# Substitutions in an antibody Fv against a lipoyl-binding domain-containing protein

The target is a bacterial lipoyl-binding domain-containing protein.

Target sequence: MKVVDLTIPDIGDADSIELIQWNFKEGETFAEGDEICDLVTDKATFSLEAPSAGVIQKILIPAKSKVEIGQKAAILEIQEDA

Starting Fv, numbered sequentially along each chain: VH: EVKLVESGGGLVKPGGSLKLSCAASGFTISRYFMSWVRQTPEKRLEWVATIVSSGGKTYSLDSVKGRFTFFRDNARNTLYLQMSSLRSEDTAMYFCSRMGRQLNLDYWGQGTLVTVSS VL: DVLMTQTPLSLPVGLGDQASISCRSSQSLVRSNGINRLEWYLQKPGQSPKLLIYKASDRFSGVPDRFSGSGSGTDFTLKISRVEAEDLGVYYCFQSYQTPYTFGGGTKLEIK

Computed backbone of the complex, before any changes:
């Protein structure tokens, strides 16, 4: 088991980033590849995918918030790699 | 080889208690969500609970909340189910299962029978 | 809670026939990226259930290619292209989309 920070990735040329929605609530389970939250930039929309089965322990940034590269958005508990 | 072995089932009167165990070998349970699934005499399968890898969070049927306690001992590679206030509708074969990265039930034990009867 | 409805309840077939089993969920099981959190399990007589299909259509390790899963959203199908004697048992669909996770009522495959 791992406790990890879900952070806003470096997305290159974007001038602004907004976290538009969470697709899971605190305490909800997700599987590998599920889209945990959706981001929008001035150029595109994209999602942060779950790296493994896991659960959101804590949401740190509410939906509809402006965010910065490297900002912690949530705390996850995920399964470890084999 | 992944192996799960349940034990602790038996015959008990309504209102009674039992403690089930699930011994795992061939993998480390601390890496996985683990689940209990039961099969009724009518052969219906019912998911009972999932326990996260740390044991810090448990998801379960509302009908067993307050009566069943789920926990794991990662050091002993063993999953436990403490049952209390048992009812006739809890009569079932109880399986433990490992959840994979897709939340799939990829390996199952052989089950342990719990019979709740007057 | 997500209700899972399987049809038929019992399916007698001859060896070598195609079999088709339906599972319908009371709500969509598809994630935003197109992944369906729907699985199929087989319980052979006297055995514990075994995983056959996950993500609606992906075969688990060691599952023969005569088993195929299809469908999306609320309607799912398991097909066996040429039924063999070892396929006898009860088939269950299962959703891991949200807790409480739920199984369908089962479909008993019977060889004529």
């Amino acid at each position: 088991m791992k406790v990890v920070d879900l952070t806003i990735p470096d997305i290159g040329d974007a001038d602004s980033i907004e976290l538009i929605q969470w697709n899971f609530k605190e305490g909800e389970t997700f599987a590998e590849g599920d889209e945990i939250c959706d981001l929008v930039t001035d150029k595109a929309t994209f999602s942060l995918e779950a790296p493994s089965a896991g659960v959101i322990q804590k949401i740190l940034i509410p939906a509809k918030s402006k965010v910065e590269i490297g900002q912690k958005a949530a705390i996850l508990e995920i399964q470890e790699d084999a | 080889e992944v192996k799960l072995v349940e034990s602790g089932g038996g015959l008990v009167k309504p209102g009674g208690s039992l403690k089930l165990s699930c011994a795992a070998s061939g993998f480390t349970i601390s890496r996985y969500f683990m689940s209990w699934v039961r099969q009724t005499p009518e052969k219906r399968l019912e998911w009972v609970a999932t326990i996260v890898s740390s044991g810090g969070k448990t998801y379960s049927l509302d009908s067993v909340k307050g009566r069943f306690t789920f926990f794991r001992d990662n050091a002993r590679n063993t999953l436990y189910l403490q049952m209390s206030s048992l009812r006739s509708e809890d009569t079932a074969m109880y399986f433990c299962s490992r959840m994979g990265r897709q939340l799939n039930l990829d390996y199952w034990g052989q089950g342990t029978l719990v019979t709740v009867s007057s | 809670d997500v209700l899972m409805t399987q049809t038929p309840l019992s399916l007698p077939v001859g060896l070598g026939d195609q079999a088709s089993i339906s599972c319908r969920s009371s709500q969509s099981l598809v994630r935003s990226n197109g992944i369906n959190r729907l699985e199929w399990y087989l319980q052979k007589p006297g055995q514990s259930p075994k995983l056959l299909i996950y993500k609606a259509s992906d075969r688990f390790s060691g599952v023969p290619d005569r088993f195929s899963g299809s469908g999306s959203g609320t309607d799912f199908t398991l097909k066996i292209s040429r039924v063999e004697a070892e396929d006898l048992g009860v088939y269950y669909c299962f959703q891991s989309y949200q807790t409480p996770y739920t199984f369908g009522g089962g479909t008993k495959l019977e060889i004529k």

All structures and binding effects described here are computed predictions rather than measurements.

## Trial 1: heavy-chain G100N and light-chain Y101E

Heavy-chain Gly100 grazes target Ala53 and Gln79, while light-chain Tyr101 hydrogen-bonds to target Thr29. The model predicts impaired binding for the pair, and neither is kept. Asn100 adds no contact, and the shorter Glu101 lacks the bond to Thr29. That loss is a plausible cause, although the two effects cannot be separated.

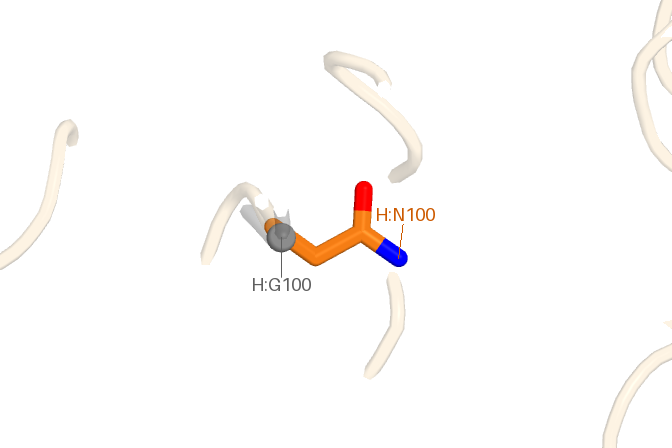
Heavy-chain G100N, with the old residue in gray and the new in orange; target residues, blue in close-ups, are too distant to appear here. Throughout, dashed lines are the polar contacts of just the one model drawn; a bond that most other predictions lack is treated as absent in the text.

## Trial 2: light-chain R37Q

Light-chain Arg37 rests against target Ala31, hydrogen-bonds to the backbone of target Glu32 and forms a salt bridge with target Asp34. Scoring places R37Q far below the starting design in predicted binding, and it is dropped. No reliable bound structure emerges, but a shorter, neutral glutamine is probably a poor match for this acidic loop.

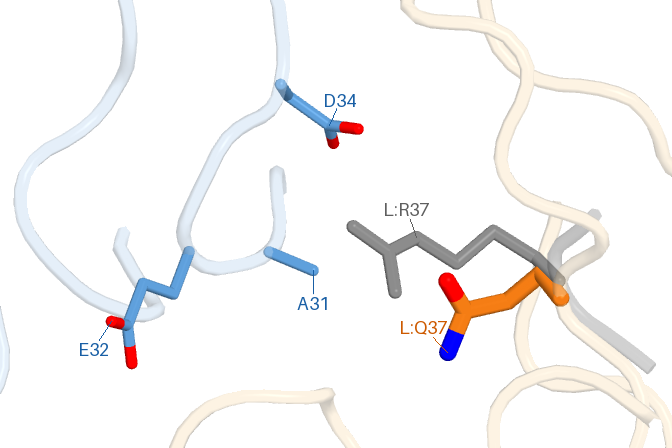
Light-chain R37Q beside target Ala31, Glu32 and Asp34.

## Trial 3: heavy-chain K57L

Heavy-chain Lys57, in CDR-H2, lies against target Gly27. With K57L installed, the Fv is expected to bind about equally well, so lysine stays. Leucine contacts target Val55 instead, which suggests an even exchange in which the positive charge matters little.

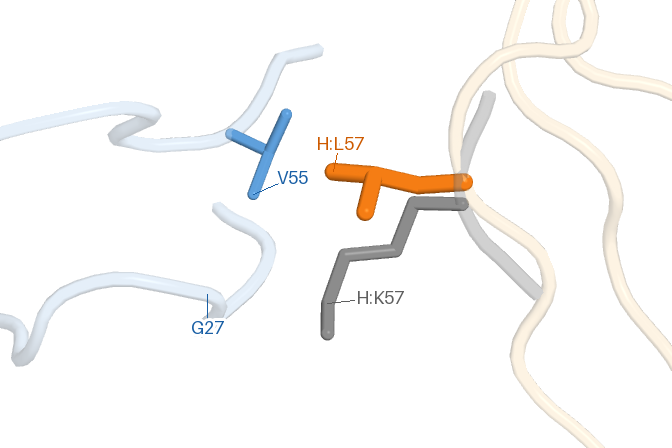
Heavy-chain K57L beside target Gly27 and Val55.

## Trial 4: light-chain R31W

Light-chain Arg31 contacts target Phe24 and pairs with the charge of target Asp34. With R31W, the modelled association seems to deteriorate, and arginine is retained. Tryptophan spreads over target Asn23, Phe24, Asp34 and Glu35 and hydrogen-bonds to Asp34, while several heavy-chain contacts shift. The broader footprint apparently does not repay the lost salt bridge.

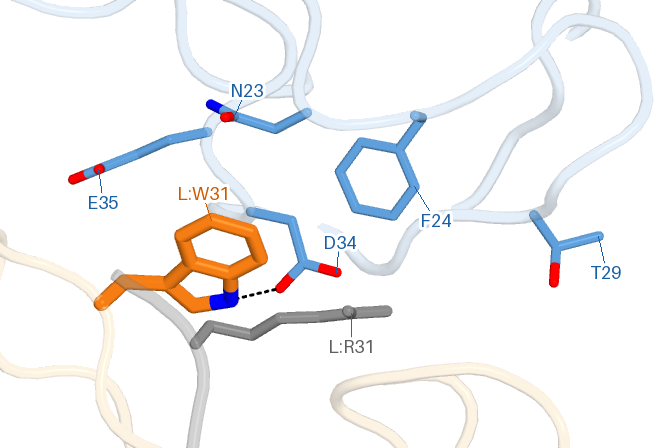
Light-chain R31W among target Asn23, Phe24, Asp34 and Glu35.

## Trial 5: light-chain R37G

This substitution removes the side chain with which light-chain Arg37 engages target Ala31, Glu32 and Asp34. Model output indicates greatly impaired binding, and the starting design stands. The complex cannot be placed with confidence. Like glutamine, glycine cannot form the salt bridge, and it may also loosen CDR-L1.

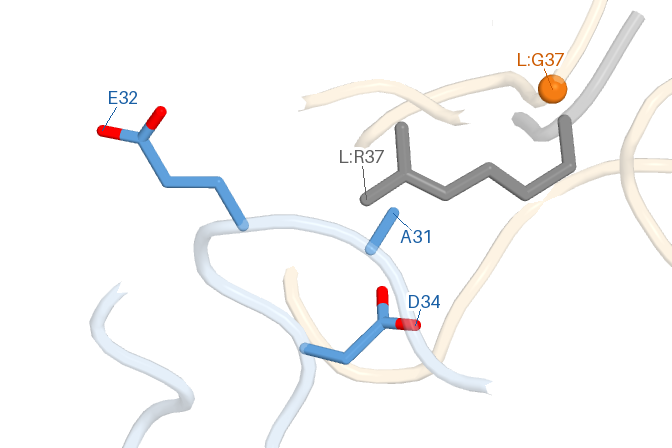
Light-chain R37G with target Ala31, Glu32 and Asp34.

## Trial 6: heavy-chain V52L

Heavy-chain Val52 sits against Glu77, on a strand of the target. Predicted binding puts V52L above the starting design, and it becomes the best design so far. Leucine itself only brushes target Val55 and Glu77. Elsewhere in the heavy chain, Tyr32 gains contact with target Gln79 and Phe33 with target Met1, while Arg31 and Ser54 lose some contacts. The larger side chain may therefore act indirectly, by changing how neighbouring loops sit.

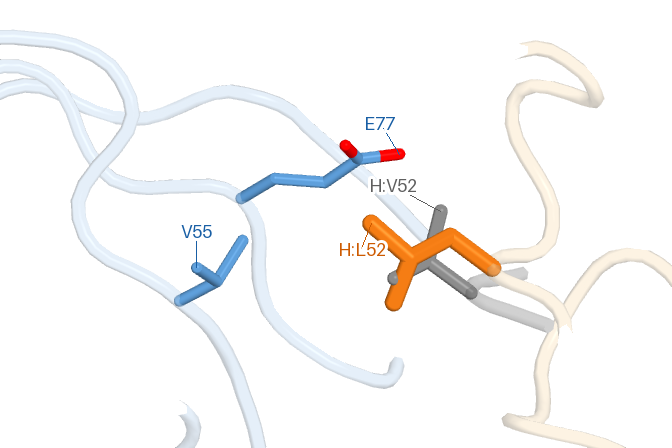
Heavy-chain V52L near target Val55 and Glu77.

## Trial 7: heavy-chain S30R and light-chain R31K

Heavy-chain Ser30 shares a backbone hydrogen bond with target Met1, and light-chain Arg31 engages target Phe24 and Asp34. With both substitutions, the Fv is predicted to be far inferior to the V52L design, which is kept. Arg30 preserves the backbone bond, but Lys31 scarcely reaches its partners and forms no salt bridge. Charge without arginine's reach may be insufficient here, though S30R could share the responsibility.

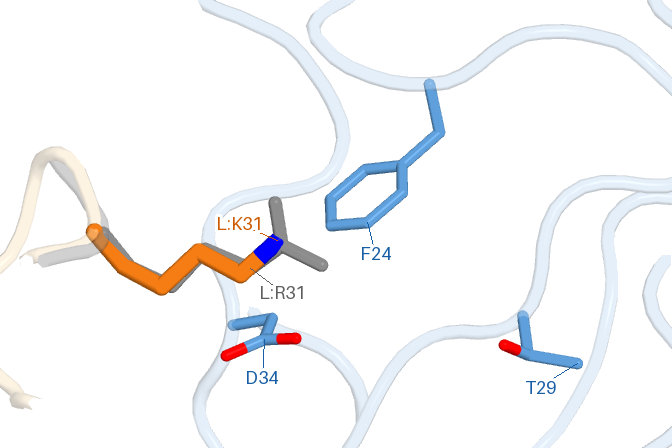
Light-chain R31K with target Phe24, Thr29 and Asp34.

## Trial 8: heavy-chain S54N and light-chain N33D

Heavy-chain Ser54 hydrogen-bonds to target Glu77. Light-chain Asn33 bonds to the backbone of target Gly33 and touches target Glu35. With this pair, the computed association deteriorates sharply, and both are discarded. There is no dependable structure to inspect. Repulsion between the new aspartate and target Asp34 and Glu35 is plausible, but S54N may also contribute.

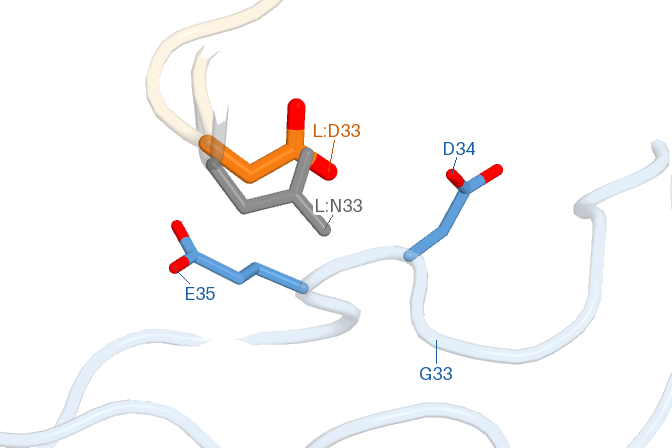
Light-chain N33D beside target Gly33, Asp34 and Glu35.

## Trial 9: heavy-chain Y32L

Heavy-chain Tyr32, in CDR-H1, leans on target Gln79. The model predicts improved binding for Y32L, which joins V52L in the best design so far. Leucine touches both Gln79 and Ala82 of the target. New hydrogen bonds link the backbone of heavy-chain Arg31 to target Met1, and the backbones of heavy-chain Phe33 and Gly100 to target Gln79. A more compact hydrophobic side chain probably lets the target's termini settle closer.

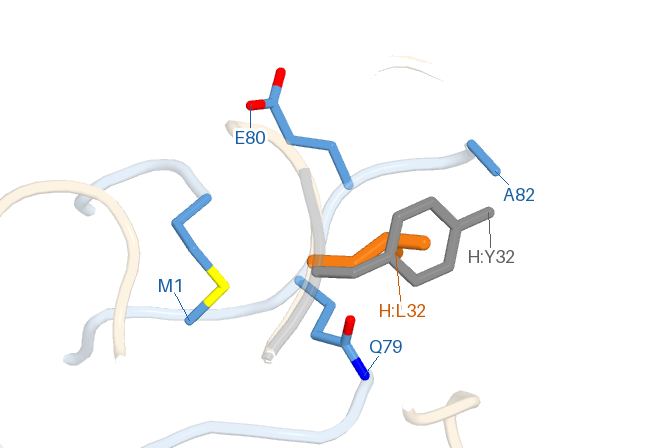
Heavy-chain Y32L with target Met1, Gln79, Glu80 and Ala82.

## Trial 10: heavy-chain L103M

Heavy-chain Leu103, in CDR-H3, nestles against target Phe30, Ala31 and Ala53. Scoring places L103M below the best design so far in predicted binding, so leucine remains. Methionine keeps both alanine contacts but trades target Phe30 for Thr29, and heavy-chain Gln102 loses its bond to the backbone of target Glu32. The flexible, unbranched side chain seems to fit this nonpolar patch less well.

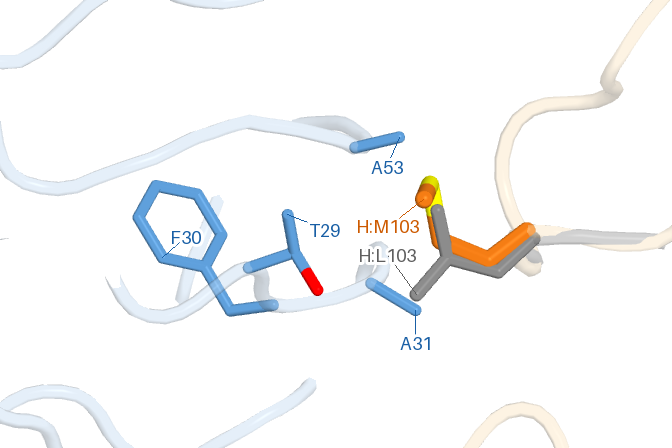
Heavy-chain L103M against target Thr29, Phe30, Ala31 and Ala53.

## Trial 11: light-chain T99Q

Light-chain Thr99, in CDR-L3, makes only glancing contact with target Thr29. With T99Q installed, the Fv is expected to be an inferior binder, and the substitution is dropped. Glutamine is just as peripheral, while heavy-chain Arg31 gains a salt bridge to target Glu80 and heavy-chain Phe33 meets target Thr29. These contacts do not explain the decline.

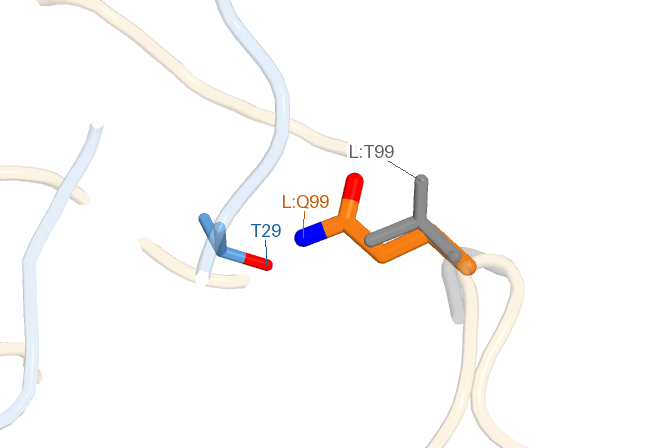
Light-chain T99Q near target Thr29.

## Trial 12: heavy-chain R31Q and L32A

Heavy-chain Arg31 hydrogen-bonds to the target backbone at Met1, Glu80 and Asp81 and lies along Glu80 and Ala82. Heavy-chain Leu32 contacts target Gln79 and Ala82. With both replaced, the modelled association seems to deteriorate greatly, and neither substitution is kept. Gln31 retains only contact with Glu80, Ala32 hardly reaches Gln79, and the bonds from heavy-chain Phe33 and Gly100 to Gln79 disappear. Together, the shorter side chains probably release the target's C-terminal tail.

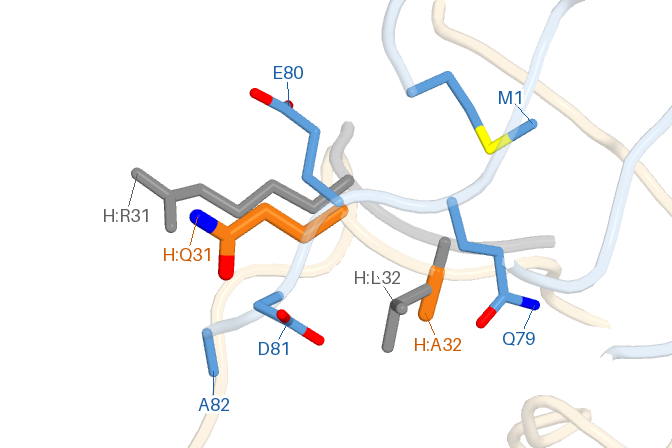
Heavy-chain R31Q and L32A with target Met1 and Gln79 to Ala82.

## Trial 13: light-chain R37Q in the V52L and Y32L background

In this background, light-chain Arg37 still engages target Ala31, Glu32 and Asp34. Model output for R37Q again indicates greatly impaired binding, and arginine stays. This time a structure is available: glutamine skims Ala31 and makes neither the hydrogen bond nor the salt bridge. This supports the inference that the site needs arginine's length and charge.

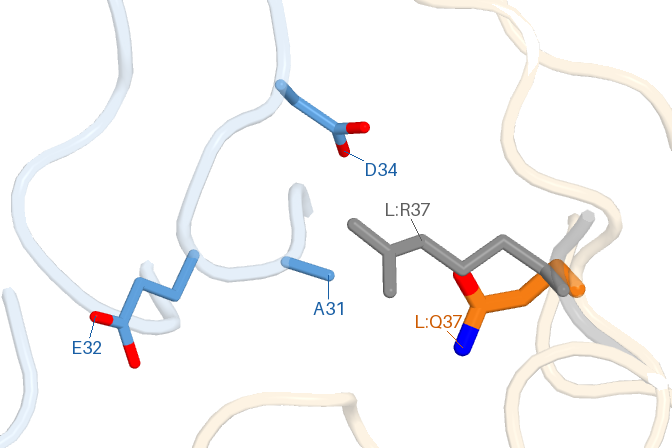
Light-chain R37Q near target Ala31, Glu32 and Asp34.

## Trial 14: heavy-chain F33H

Heavy-chain Phe33 presses against target Met1 and Gly54, and its backbone bonds to target Gln79. In predicted binding, F33H falls far below the best design so far and is rejected. The model finds no convincing bound arrangement. A smaller, polar imidazole is presumably a poor replacement for a phenyl ring among these nonpolar neighbours.

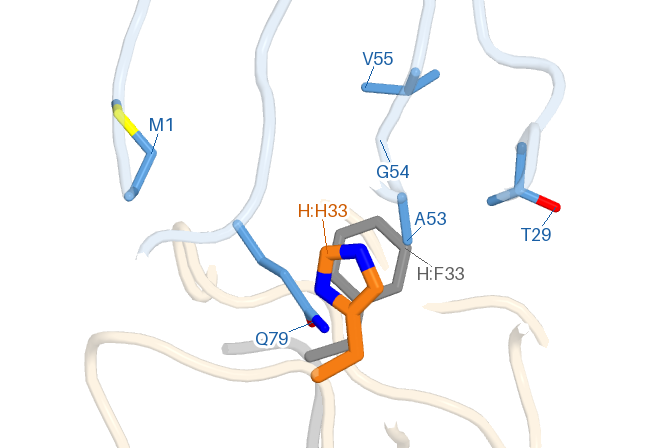
Heavy-chain F33H among target Met1, Thr29, Ala53, Gly54 and Gln79.

## Trial 15: heavy-chain Y59F

Heavy-chain Tyr59 lies over target Gly27 and Thr29 and hydrogen-bonds to the Gly27 backbone. With Y59F installed, the Fv is predicted to be a far inferior binder, so tyrosine is kept. Phenylalanine still touches Gly27 but loses the bond and the Thr29 contact, and some heavy-chain links to target Met1 and Gln79 also lapse. The hydroxyl probably anchors this edge of the interface.

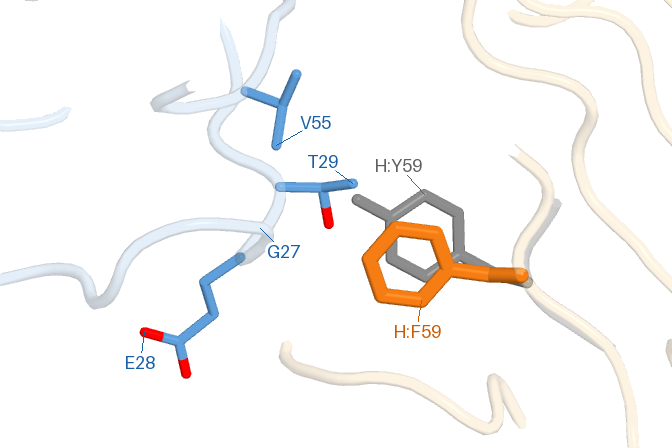
Heavy-chain Y59F beside target Gly27, Glu28, Thr29 and Val55.

## Trial 16: heavy-chain L103I

Heavy-chain Leu103, which contacts target Phe30, Ala31 and Ala53, is exchanged for its isomer. With L103I, the computed association deteriorates severely, and leucine is retained. Isoleucine misses Ala53, and some heavy-chain contacts with target Met1 and Gln79 are lost. Its branch nearer the backbone may disturb the loop. Taken with L103M, this suggests that shape matters beyond hydrophobicity.

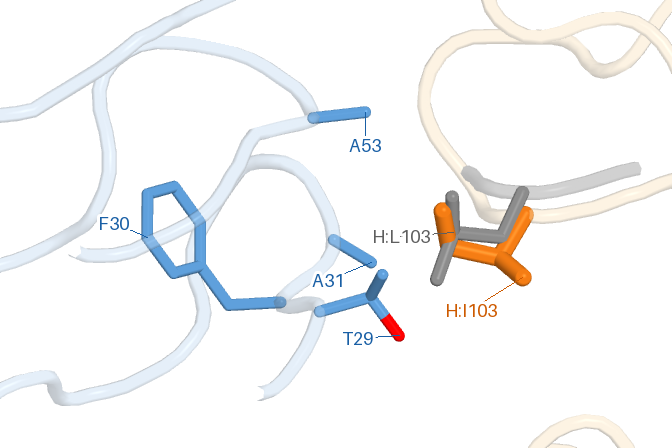
Heavy-chain L103I against target Thr29, Phe30, Ala31 and Ala53.

## Trial 17: heavy-chain G55D and Y59R

Heavy-chain Gly55 has no persistent target contact, whereas heavy-chain Tyr59 covers target Gly27 and Thr29 and bonds to the Gly27 backbone. The model predicts improved binding for the pair, and both are carried forward. Asp55 likewise makes no lasting contact, while Arg59 preserves the Gly27 bond that phenylalanine could not make. Heavy-chain Phe33 and Leu52 now meet target Thr29, and Phe33 also reaches target Ala53, although some contacts with target Met1, Pro51 and Gln79 are lost. Repacking around a preserved hydrogen bond may explain the gain, but neither substitution can be credited alone.

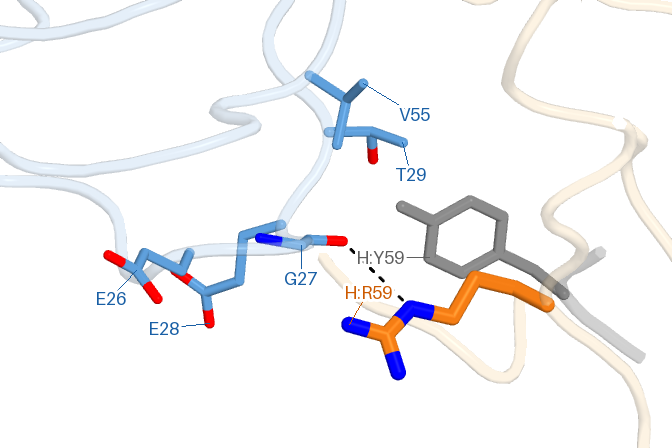
Heavy-chain Y59R beside target Glu26, Gly27, Glu28 and Thr29.

## Heavy-chain Y32L, V52L, G55D and Y59R together

The best design overall carries these four substitutions and an unchanged light chain. It is predicted to bind far better than the starting design, and its interface is modelled with confidence.

Final Fv: VH: EVKLVESGGGLVKPGGSLKLSCAASGFTISRLFMSWVRQTPEKRLEWVATILSSDGKTRSLDSVKGRFTFFRDNARNTLYLQMSSLRSEDTAMYFCSRMGRQLNLDYWGQGTLVTVSS VL: DVLMTQTPLSLPVGLGDQASISCRSSQSLVRSNGINRLEWYLQKPGQSPKLLIYKASDRFSGVPDRFSGSGSGTDFTLKISRVEAEDLGVYYCFQSYQTPYTFGGGTKLEIK

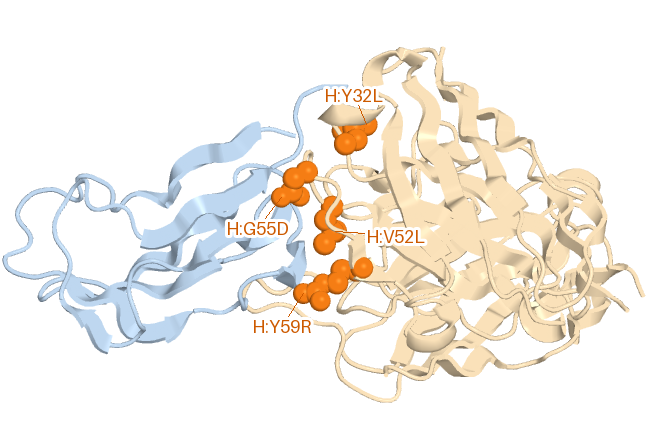
The final complex, with the target in pale blue, the Fv in pale orange and the substituted side chains as orange spheres.

## What the target wants from a binder

At the target's acidic loop, Glu32 to Glu35, the predictions favor arginine at light-chain positions 31 and 37, both paired with target Asp34. They also favor keeping neutral light-chain Asn33 there, and heavy-chain Ser54 at target Glu77, although these two are only tested together. Heavy-chain Arg101, which spans target Glu32 and Asp81, appears central but is untested.

On the less polar surface around target Phe30, Ala31, Ala53 and Gly54, the predictions favor heavy-chain Phe33 and Leu103. Leucine is also preferred at heavy-chain position 32, against the target's tail, and at heavy-chain position 52. Heavy-chain position 59 appears to need a hydrogen-bond donor, tyrosine or arginine, that reaches target Gly27, and light-chain Tyr101 may serve similarly at target Thr29.

The predictions argue against shortening or neutralizing the two light-chain arginines, making heavy-chain Phe33 polar, reshaping heavy-chain Leu103 or removing the donor at heavy-chain position 59. Paired substitutions also caution against trimming heavy-chain residues 31 and 32 together, and against placing an acid beside the target's acidic loop.